The surface this antibody Fv covers on its target, an antibiotic biosynthesis monooxygenase from Flavobacteriaceae, is mostly helical, with exposed hydrophobic side chains bordered by charged ones. All structures and outcomes here are computed predictions, untested by experiment.

Target: MNNNQQVMEWAPFTIKEDVSETELLEVSKALQTDFLQNLKGFVRRELLIEADRKYIDVVYWKNMDAARRAMDEAKKSPACFAYFSLMEEADNQQPNQGVFHYQIASSY

Starting antibody: VH: QVQLQQSGPRLVRPSQTLSLTCAISGDSTNSKFVVWSWIRQSPSRGLEWLGRTLYYLYWRNYYAVSVKSRITVNPDTSRNQFTLQLNSVTPEDTALYYCARLEYDPNGAIELEYWGQGTLVTVSS VL: QSALTQPASVSGSPGQSITISCTGTSSDFGRFNLISWYQQHPDKAPKVLLYDVSERASGVSSRFSGSKSGNTASLTISGLQAEDQADYHCSSLSFNSDDVFGGGTKLTVL

Computed backbone of the complex, before any changes:
């Protein structure tokens, strides 16, 4: 794997019925401040609206090692606990459990 | 040292509300990186998680699907305690009830887990 | 919802090694699930032995070790001692679904 290639993380999710977008955005901002911003290799992030209660978290990492380290740190982070707890459980039949990583071949 | 002291009734009649209290010493209920849980144990079901509460930005409650229509977990920062309320109990709710504390270290390691002493609650007429 | 699957009982002699399995679904063993092991002696609360598959809690003997392969976690107790006779439970902590426990395993030291 080319460890110098930027990586895009694509994480679609659905929020629970009793969660508002306002609550999601509040917790998402805290996740940025308390977790993502401080991780080595974090580049940038967008939270996209796909449909009602459906969003896509898009995170850019410097390389695949940074993305893998972030996943290892996430399971031990209260900010991640709070953020993920707003989501309905991912579909168990998907091989990557709803999180995908792509190497970026070119940016224009 | 953190200690969890449980209190509450030992006998509850069917259809009533079971209320248990977990008092905390040596820590605060709204400590960062702490998860507070209720678990029960019976011979027929073994250990069964009921719910948890977490303080991050504000209090967040998460309840087991099997009891979510009947359960409330209430933190009380001023009394340094948290409570379990389980409505409309039946004899199937007879169990040994535990409260528990799981602490996440700021560096991501799980360092400490504490359990209360247990409260045996019988639901019977 | 569904409990993790453990053998109902295992036994061993002093000095031997034994292994207790804990099997769940892919969602029980997801990327963000914390897998833990508990020891419970009669009339006592469970005591955590291992968390995050293999990390020993403070004060836990190095005779206790853990591993995971696919959707199965394993607790291994080496150099079995009489005081190891207890019930052993596995668990999976989840951020966005129920926490679950295994059915428990009674270890008998013969």
């Amino acid at each position: 794997m080319n460890n110098n290639q930027q990586v895009m993380e694509w994480a679609p999710f659905t929020i629970k019925e009793d969660v508002s977008e306002t609550e999601l955005l509040e917790v998402s901002k805290a996740l940025q401040t308390d977790f993502l911003q401080n991780l080595k290799g974090f580049v940038r992030r967008e939270l996209l609206i796909e449909a009602d209660r459906k969003y896509i978290d898009v995170v850019y990492w410097k390389n695949m090692d940074a993305a893998r380290r972030a996943m290892d740190e996430a399971k031990k982070s209260p900010a991640c606990f709070a953020y993920f707890s707003l989501m309905e459980e991912a579909d168990n039949q998907q091989p990557n459990q709803g999180v995908f990583h792509y190497q970026i071949a070119s940016s224009y | 040292q953190v200690q969890l002291q449980q209190s509450g009734p030992r006998l509850v009649r069917p259809s009533q509300t079971l209320s248990l209290t977990c008092a905390i010493s040596g820590d605060s209920t709204n400590s960062k990186f702490v998860v507070w849980s209720w678990i029960r144990q019976s011979p027929s079901r073994g250990l069964e998680w009921l719910g948890r509460t977490l303080y991050y930005l504000y209090w967040r409650n998460y309840y087991a699907v099997s009891v979510k229509s009947r359960i409330t977990v209430n933190p009380d920062t001023s009394r340094n305690q948290f409570t379990l309320q389980l409505n409309s109990v039946t004899p199937e709710d007879t169990a040994l009830y535990y409260c528990a504390r799981l602490e996440y270290d700021p560096n991501g390691a799980i360092e400490l887990e504490y359990w209360g002493q247990g409260t045996l609650v019988t639901v019977s007429s | 919802q569904s409990a993790l699957t453990q053998p109902a009982s295992v036994s061993g002699s002093p000095g031997q090694s034994i292994t207790i399995s804990c099997t769940g679904t892919s969602s029980d063993f997801g990327r963000f699930n914390l897998i833990s092991w508990y020891q419970q002696h009669p009339d006592k609360a469970p005591k955590v032995l291992l968390y995050d598959v293999s990390e020993r809690a403070s004060g836990v003997s190095s005779r206790f070790s853990g591993s995971k392969s696919g959707n199965t976690a394993s607790l291994t107790i080496s150099g079995l001692q009489a005081e190891d006779q207890a019930d052993y439970h596995c668990s999976s902590l989840s951020f966005n679904s129920d926490d679950v426990f295994g059915g428990g395993t009674k270890l008998t030291v013969l």

Numbering runs sequentially along each chain. Each candidate is compared with the parent sequence, the best design up to that point.

## Candidate 1

With light-chain Arg31 to Phe, predicted binding rises. The arginine rests against target Met71, and the phenylalanine reaches Lys75 as well. Removing a positive charge near that lysine may be what helps. The substitution is kept.

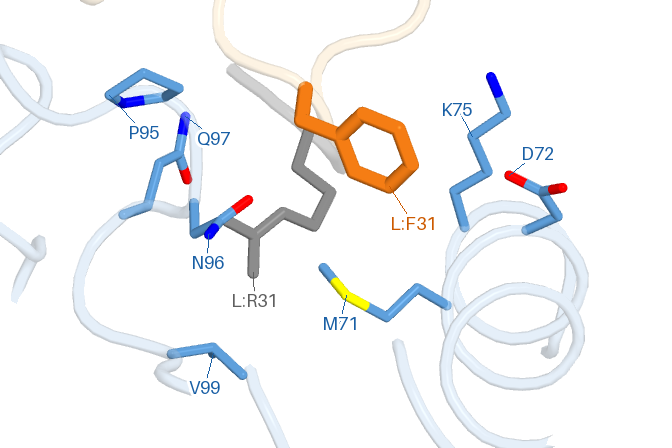
Light-chain Arg31 to Phe near target Met71 and Lys75, with the old side chain gray, the new one orange and target residues blue. The close-ups each come from a single predicted structure, whose polar contacts are dashed; the description keeps to bonds found in a majority of the models.

## Candidate 2

Light-chain Phe32 to Asp makes for a far worse predicted binder. The ring lies against target Ala74, Lys75 and Phe84, whereas the aspartate variant cannot be placed reliably on the target. A small, charged group probably suits this largely nonpolar patch poorly. Phe32 stays.

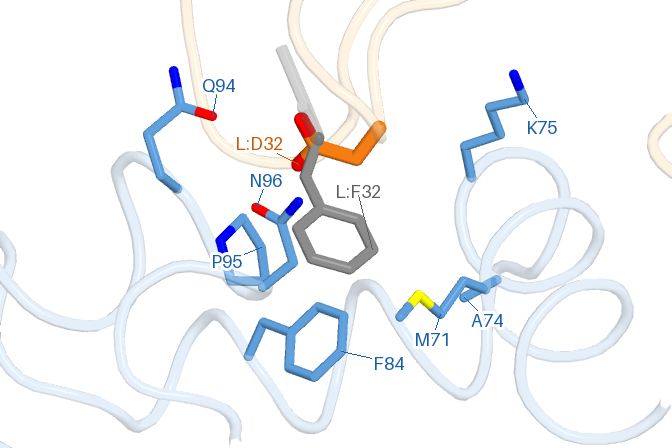
Light-chain Phe32 to Asp near target Ala74, Lys75 and Phe84.

## Candidate 3

Heavy-chain Gly108 to Ala with light-chain Asn96 to Ser: a better predicted binder. Heavy-chain position 108 loses a marginal touch on target Lys76. Light-chain position 96 trades a hydrogen bond to the target's Glu88 backbone for one from its own backbone to target Lys16, and meets Glu89. Heavy-chain Phe33 also gains target Phe81. Both substitutions carry forward, their contributions unresolved.

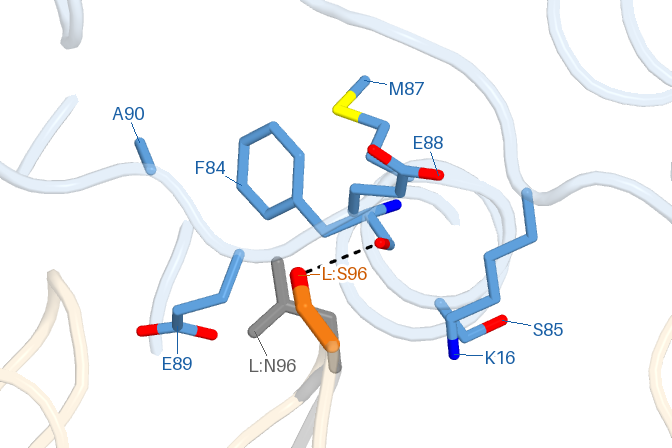
Light-chain Asn96 to Ser near target Lys16, Glu88 and Glu89.

## Candidate 4

Given heavy-chain Val34 to Leu, Ala108 to Gly, Ile110 to Gly and Glu113 to Ala, modelled binding improves. Only Ile110 has a steady contact beforehand, with target Lys76, and none of the replacements has one. Elsewhere, heavy-chain Tyr56 and Tyr104 gain target Val27 and Ser77 respectively, and the light-chain Phe95 backbone hydrogen-bonds to target Ser85. The loops may settle differently. All four are kept, restoring the original Gly108.

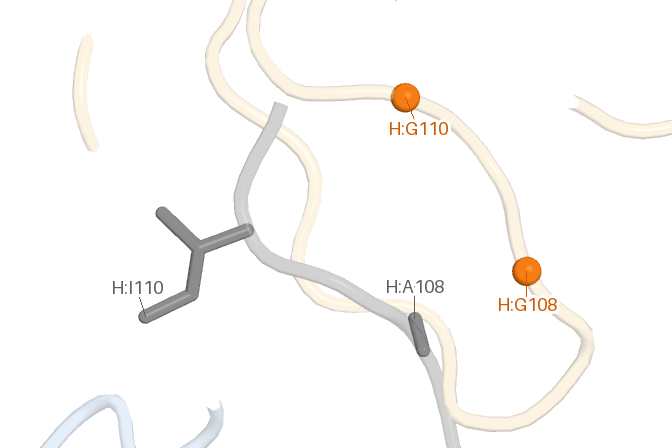
Heavy-chain Ile110 to Gly and Ala108 to Gly, with the old binder laid onto the new pose.

## Candidate 5

Heavy-chain Tyr58 to Ser and Tyr104 to Phe, with light-chain Phe31 to Tyr and Leu93 to Phe, make for a worse predicted binder. In that order, the positions lose target Glu23 and Val27; Lys76 and Ser77; Lys75; and Phe81. Heavy-chain Asp105 gains a backbone hydrogen bond to target Lys76 but nears the like-charged Glu73. No single substitution can be blamed, and none is kept.

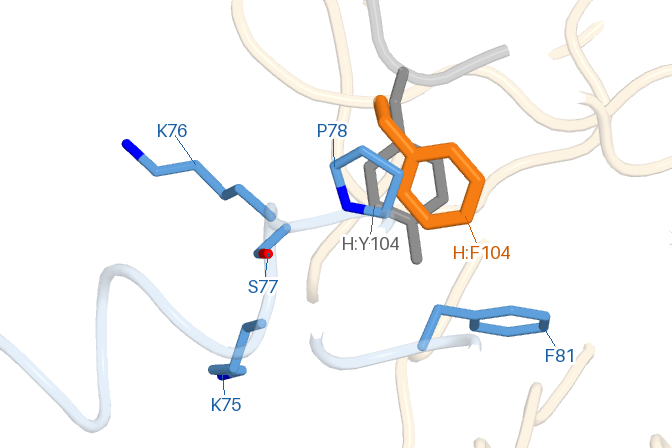
Heavy-chain Tyr104 to Phe near target Lys76, Ser77, Pro78 and Phe81.

## Candidate 6

Heavy-chain Trp36 to Tyr with Tyr58 to Ser: stronger predicted binding. Position 36 has no lasting target contact either way, and the serine gives up target Glu23 and Val27. Meanwhile light-chain Phe31 gains target Val99, and light-chain Asp52 and Phe95 close on target Lys75, suggesting an indirect benefit. Both enter the parent sequence, so a substitution from a losing group can still belong to a winning one.

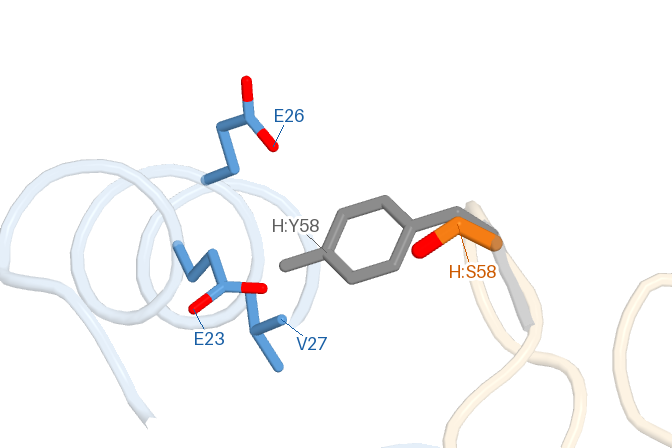
Heavy-chain Tyr58 to Ser near target Glu23, Glu26 and Val27.

## Candidate 7

With heavy-chain Tyr56 to Phe and Gly108 to Asp, plus light-chain Phe32 to Tyr and Asp52 to Pro, predicted binding drops sharply. Lacking a hydroxyl, heavy-chain Phe56 loses the hydrogen bond to target Asp34, while heavy-chain Asp108 finds no steady partner. Light-chain Pro52 forfeits the salt bridge to target Lys75, and light-chain Tyr32 leaves target Ala74 and Lys75 for Met87 and Val99 as the pose shifts. The lost polar bonds are plausible causes, though not isolated. All four are discarded.

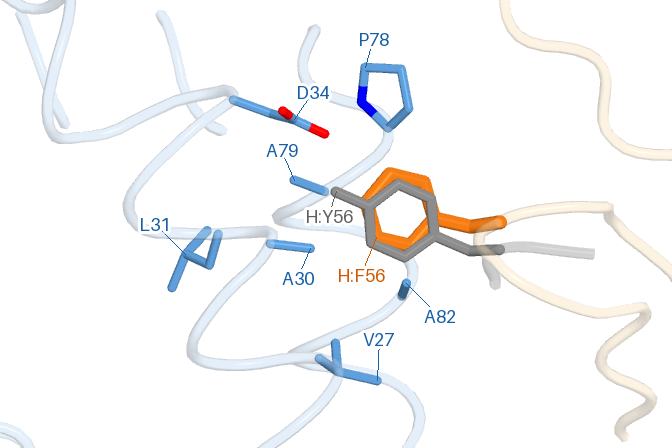
Heavy-chain Tyr56 to Phe near target Ala30, Asp34, Ala79 and Ala82.

## Candidate 8

Heavy-chain Tyr104 to Phe and light-chain Phe31 to Gly make for an essentially unchanged predicted binder. Heavy-chain Phe104 retains target Lys76, Pro78 and Phe81. Light-chain Gly31 abandons target Met71 and Val99, but neighbouring light-chain Phe32 picks up Met71, perhaps making a ring at 31 dispensable. The parent sequence stands.

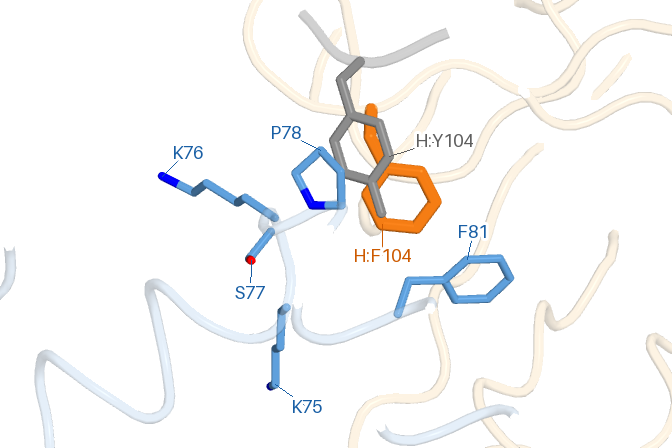
Heavy-chain Tyr104 to Phe beside target Lys76, Pro78 and Phe81.

## Candidate 9

Heavy-chain Leu57 to Tyr: a worse predicted binder. Leucine lies along target Glu26, Val27 and Ala30. Tyrosine keeps only Ala30 and adds a hydrogen bond to Asp34, which apparently does not repay the lost fit against the helix. Leucine stays.

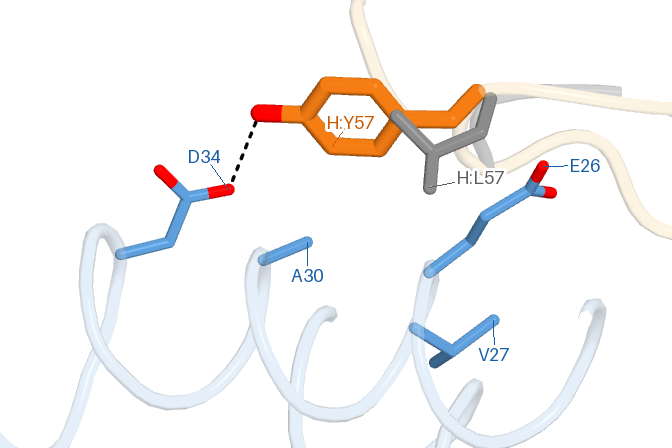
Heavy-chain Leu57 to Tyr near target Glu26, Val27, Ala30 and Asp34.

## Candidate 10

Given heavy-chain Leu57 to Phe and light-chain Ser97 to Arg, computed binding falls. Again a ring at heavy-chain 57 loses target Glu26 and Val27. Light-chain Arg97 still touches target Glu89 but loses serine's hydrogen bond, and forms no salt bridge despite the opposite charges. Either loss could matter, and neither substitution is kept.

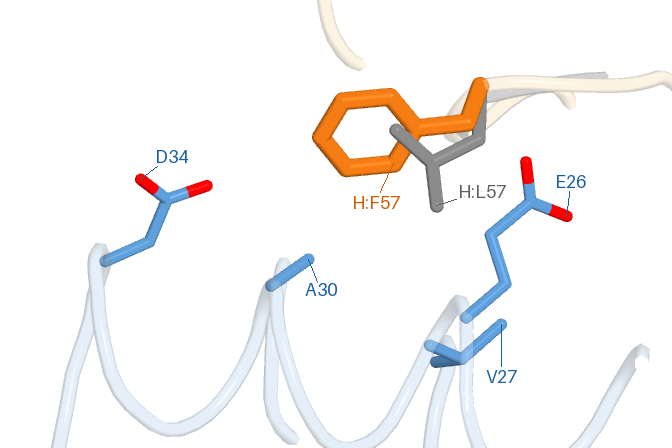
Heavy-chain Leu57 to Phe near target Glu26, Val27 and Ala30.

## Candidate 11

Heavy-chain Arg60 to Tyr makes for a worse binder in the prediction. Both side chains lean on target Leu86, and light-chain contacts are reshuffled without clearly explaining the result. The positive charge may suit nearby target Glu23, its salt-bridge partner in the starting design. Arginine is retained.

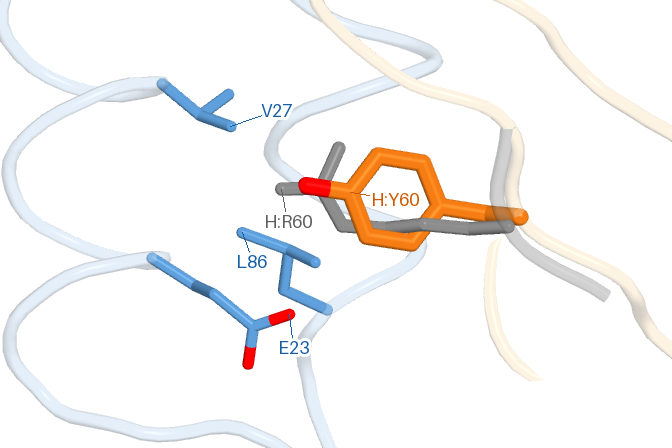
Heavy-chain Arg60 to Tyr near target Glu23, Val27 and Leu86.

## Candidate 12

Heavy-chain Arg52 to Asn: a far worse predicted binder. Arginine reaches target Phe81, and the shorter asparagine does not. Heavy-chain Leu54, Tyr56 and Leu57 also lose target Ala82, Val27 and Glu26 respectively. Arginine's long chain and flat tip suit aromatic rings, and here it may also brace its loop. It stays.

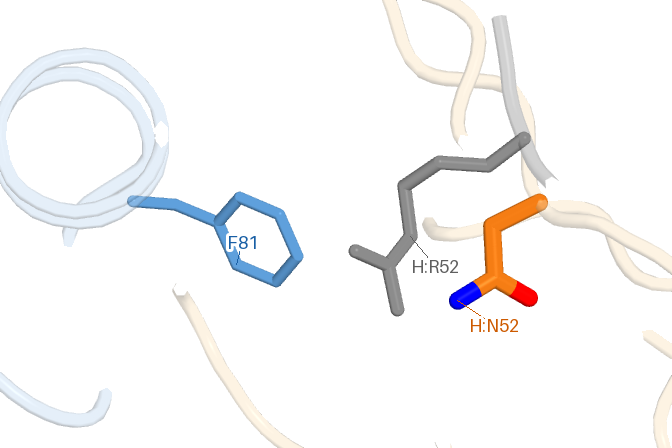
Heavy-chain Arg52 to Asn near target Phe81.

## Candidate 13

With heavy-chain Tyr104 to Trp and light-chain Ser27 to Val, predicted binding stays about level. Tryptophan preserves tyrosine's contacts and hydrogen-bonds to the backbone of target Lys76. Valine settles against target Glu89 and Asn92, where serine only grazes Glu89. Extra contacts bring no evident benefit, and neither substitution is adopted.

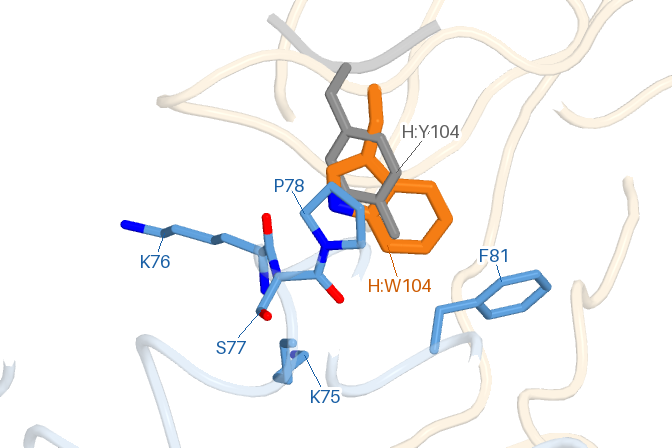
Heavy-chain Tyr104 to Trp near target Lys76, Ser77, Pro78 and Phe81.

## Candidate 14

Light-chain Phe32 to Pro makes for a worse modelled binder. Proline holds target Phe84 but loses Ala74 and Lys75, which pass to light-chain Phe31. Although nonpolar, proline is probably too small to span the patch, and it may constrain the loop. The parent sequence stands.

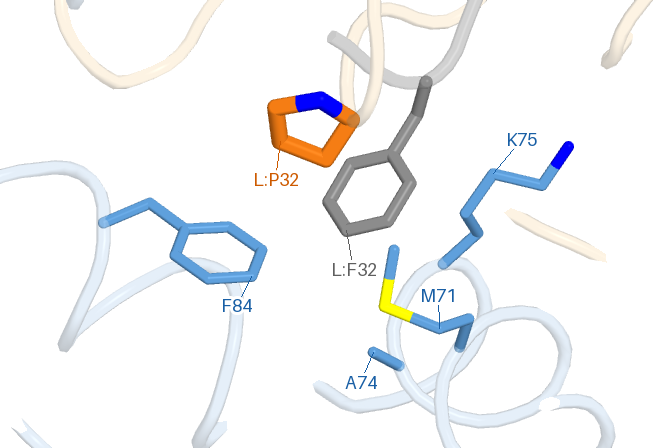
Light-chain Phe32 to Pro near target Ala74, Lys75 and Phe84.

## Candidate 15

Heavy-chain Asn107 to Asp: no appreciable change in predicted binding. Both residues merely brush target Lys76, so the new negative charge is presumably too loosely placed to benefit from the lysine. It is not kept.

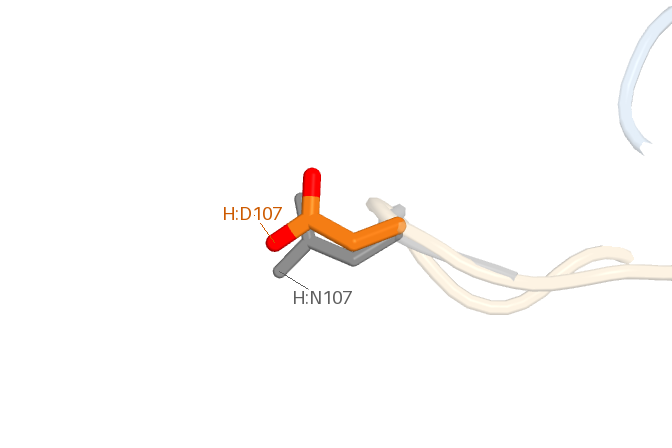
Heavy-chain Asn107 to Asp in close-up.

## Candidate 16

Given heavy-chain Tyr104 to Phe alone, expected binding holds roughly steady. The ring loses target Ser77 but still covers Lys76, Pro78 and Phe81, suggesting that the hydroxyl contributes little. Tyrosine remains.

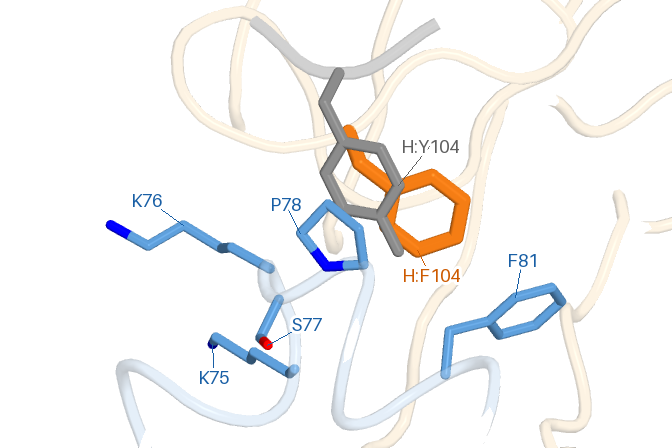
Heavy-chain Tyr104 to Phe with target Lys76, Ser77, Pro78 and Phe81.

## What the predictions favor

Candidate 6 is the best design, with a confidently modelled interface and far better predicted binding than the start. It carries heavy-chain Val34 to Leu, Trp36 to Tyr, Tyr58 to Ser, Ile110 to Gly and Glu113 to Ala, plus light-chain Arg31 to Phe and Asn96 to Ser.

Final antibody: VH: QVQLQQSGPRLVRPSQTLSLTCAISGDSTNSKFLVYSWIRQSPSRGLEWLGRTLYYLSWRNYYAVSVKSRITVNPDTSRNQFTLQLNSVTPEDTALYYCARLEYDPNGAGELAYWGQGTLVTVSS VL: QSALTQPASVSGSPGQSITISCTGTSSDFGFFNLISWYQQHPDKAPKVLLYDVSERASGVSSRFSGSKSGNTASLTISGLQAEDQADYHCSSLSFSSDDVFGGGTKLTVL

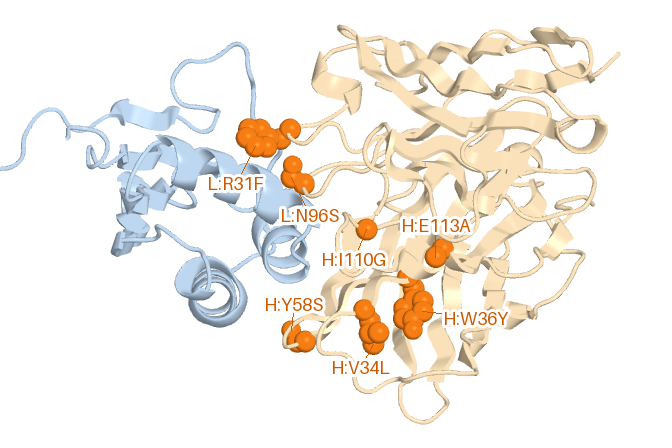
The final complex, with the target pale blue, the binder pale orange and side chains that differ from the start as orange spheres.

The predictions favor enclosing target Phe81 with heavy-chain Arg52 and nonpolar or aromatic side chains: heavy-chain Phe33, Leu54, Leu102 and Tyr104, and light-chain Leu93 and Phe95. Phe or Trp serves about equally at heavy-chain 104. They also favor Phe at light-chain 32 against target Ala74, Lys75 and Phe84, an uncharged residue at light-chain 31, Leu at heavy-chain 57 and Arg at heavy-chain 60.

Around this core, the favored design pairs heavy-chain Tyr56 with target Asp34, light-chain Asp52 with target Lys75, and light-chain Ser96 and Ser97 with target Lys16 and Glu89, though these positions change only alongside others. The substitutions to avoid, on these predictions, are a short side chain at heavy-chain 52, Asp or Pro at light-chain 32, and aromatic rings at heavy-chain 57 or 60.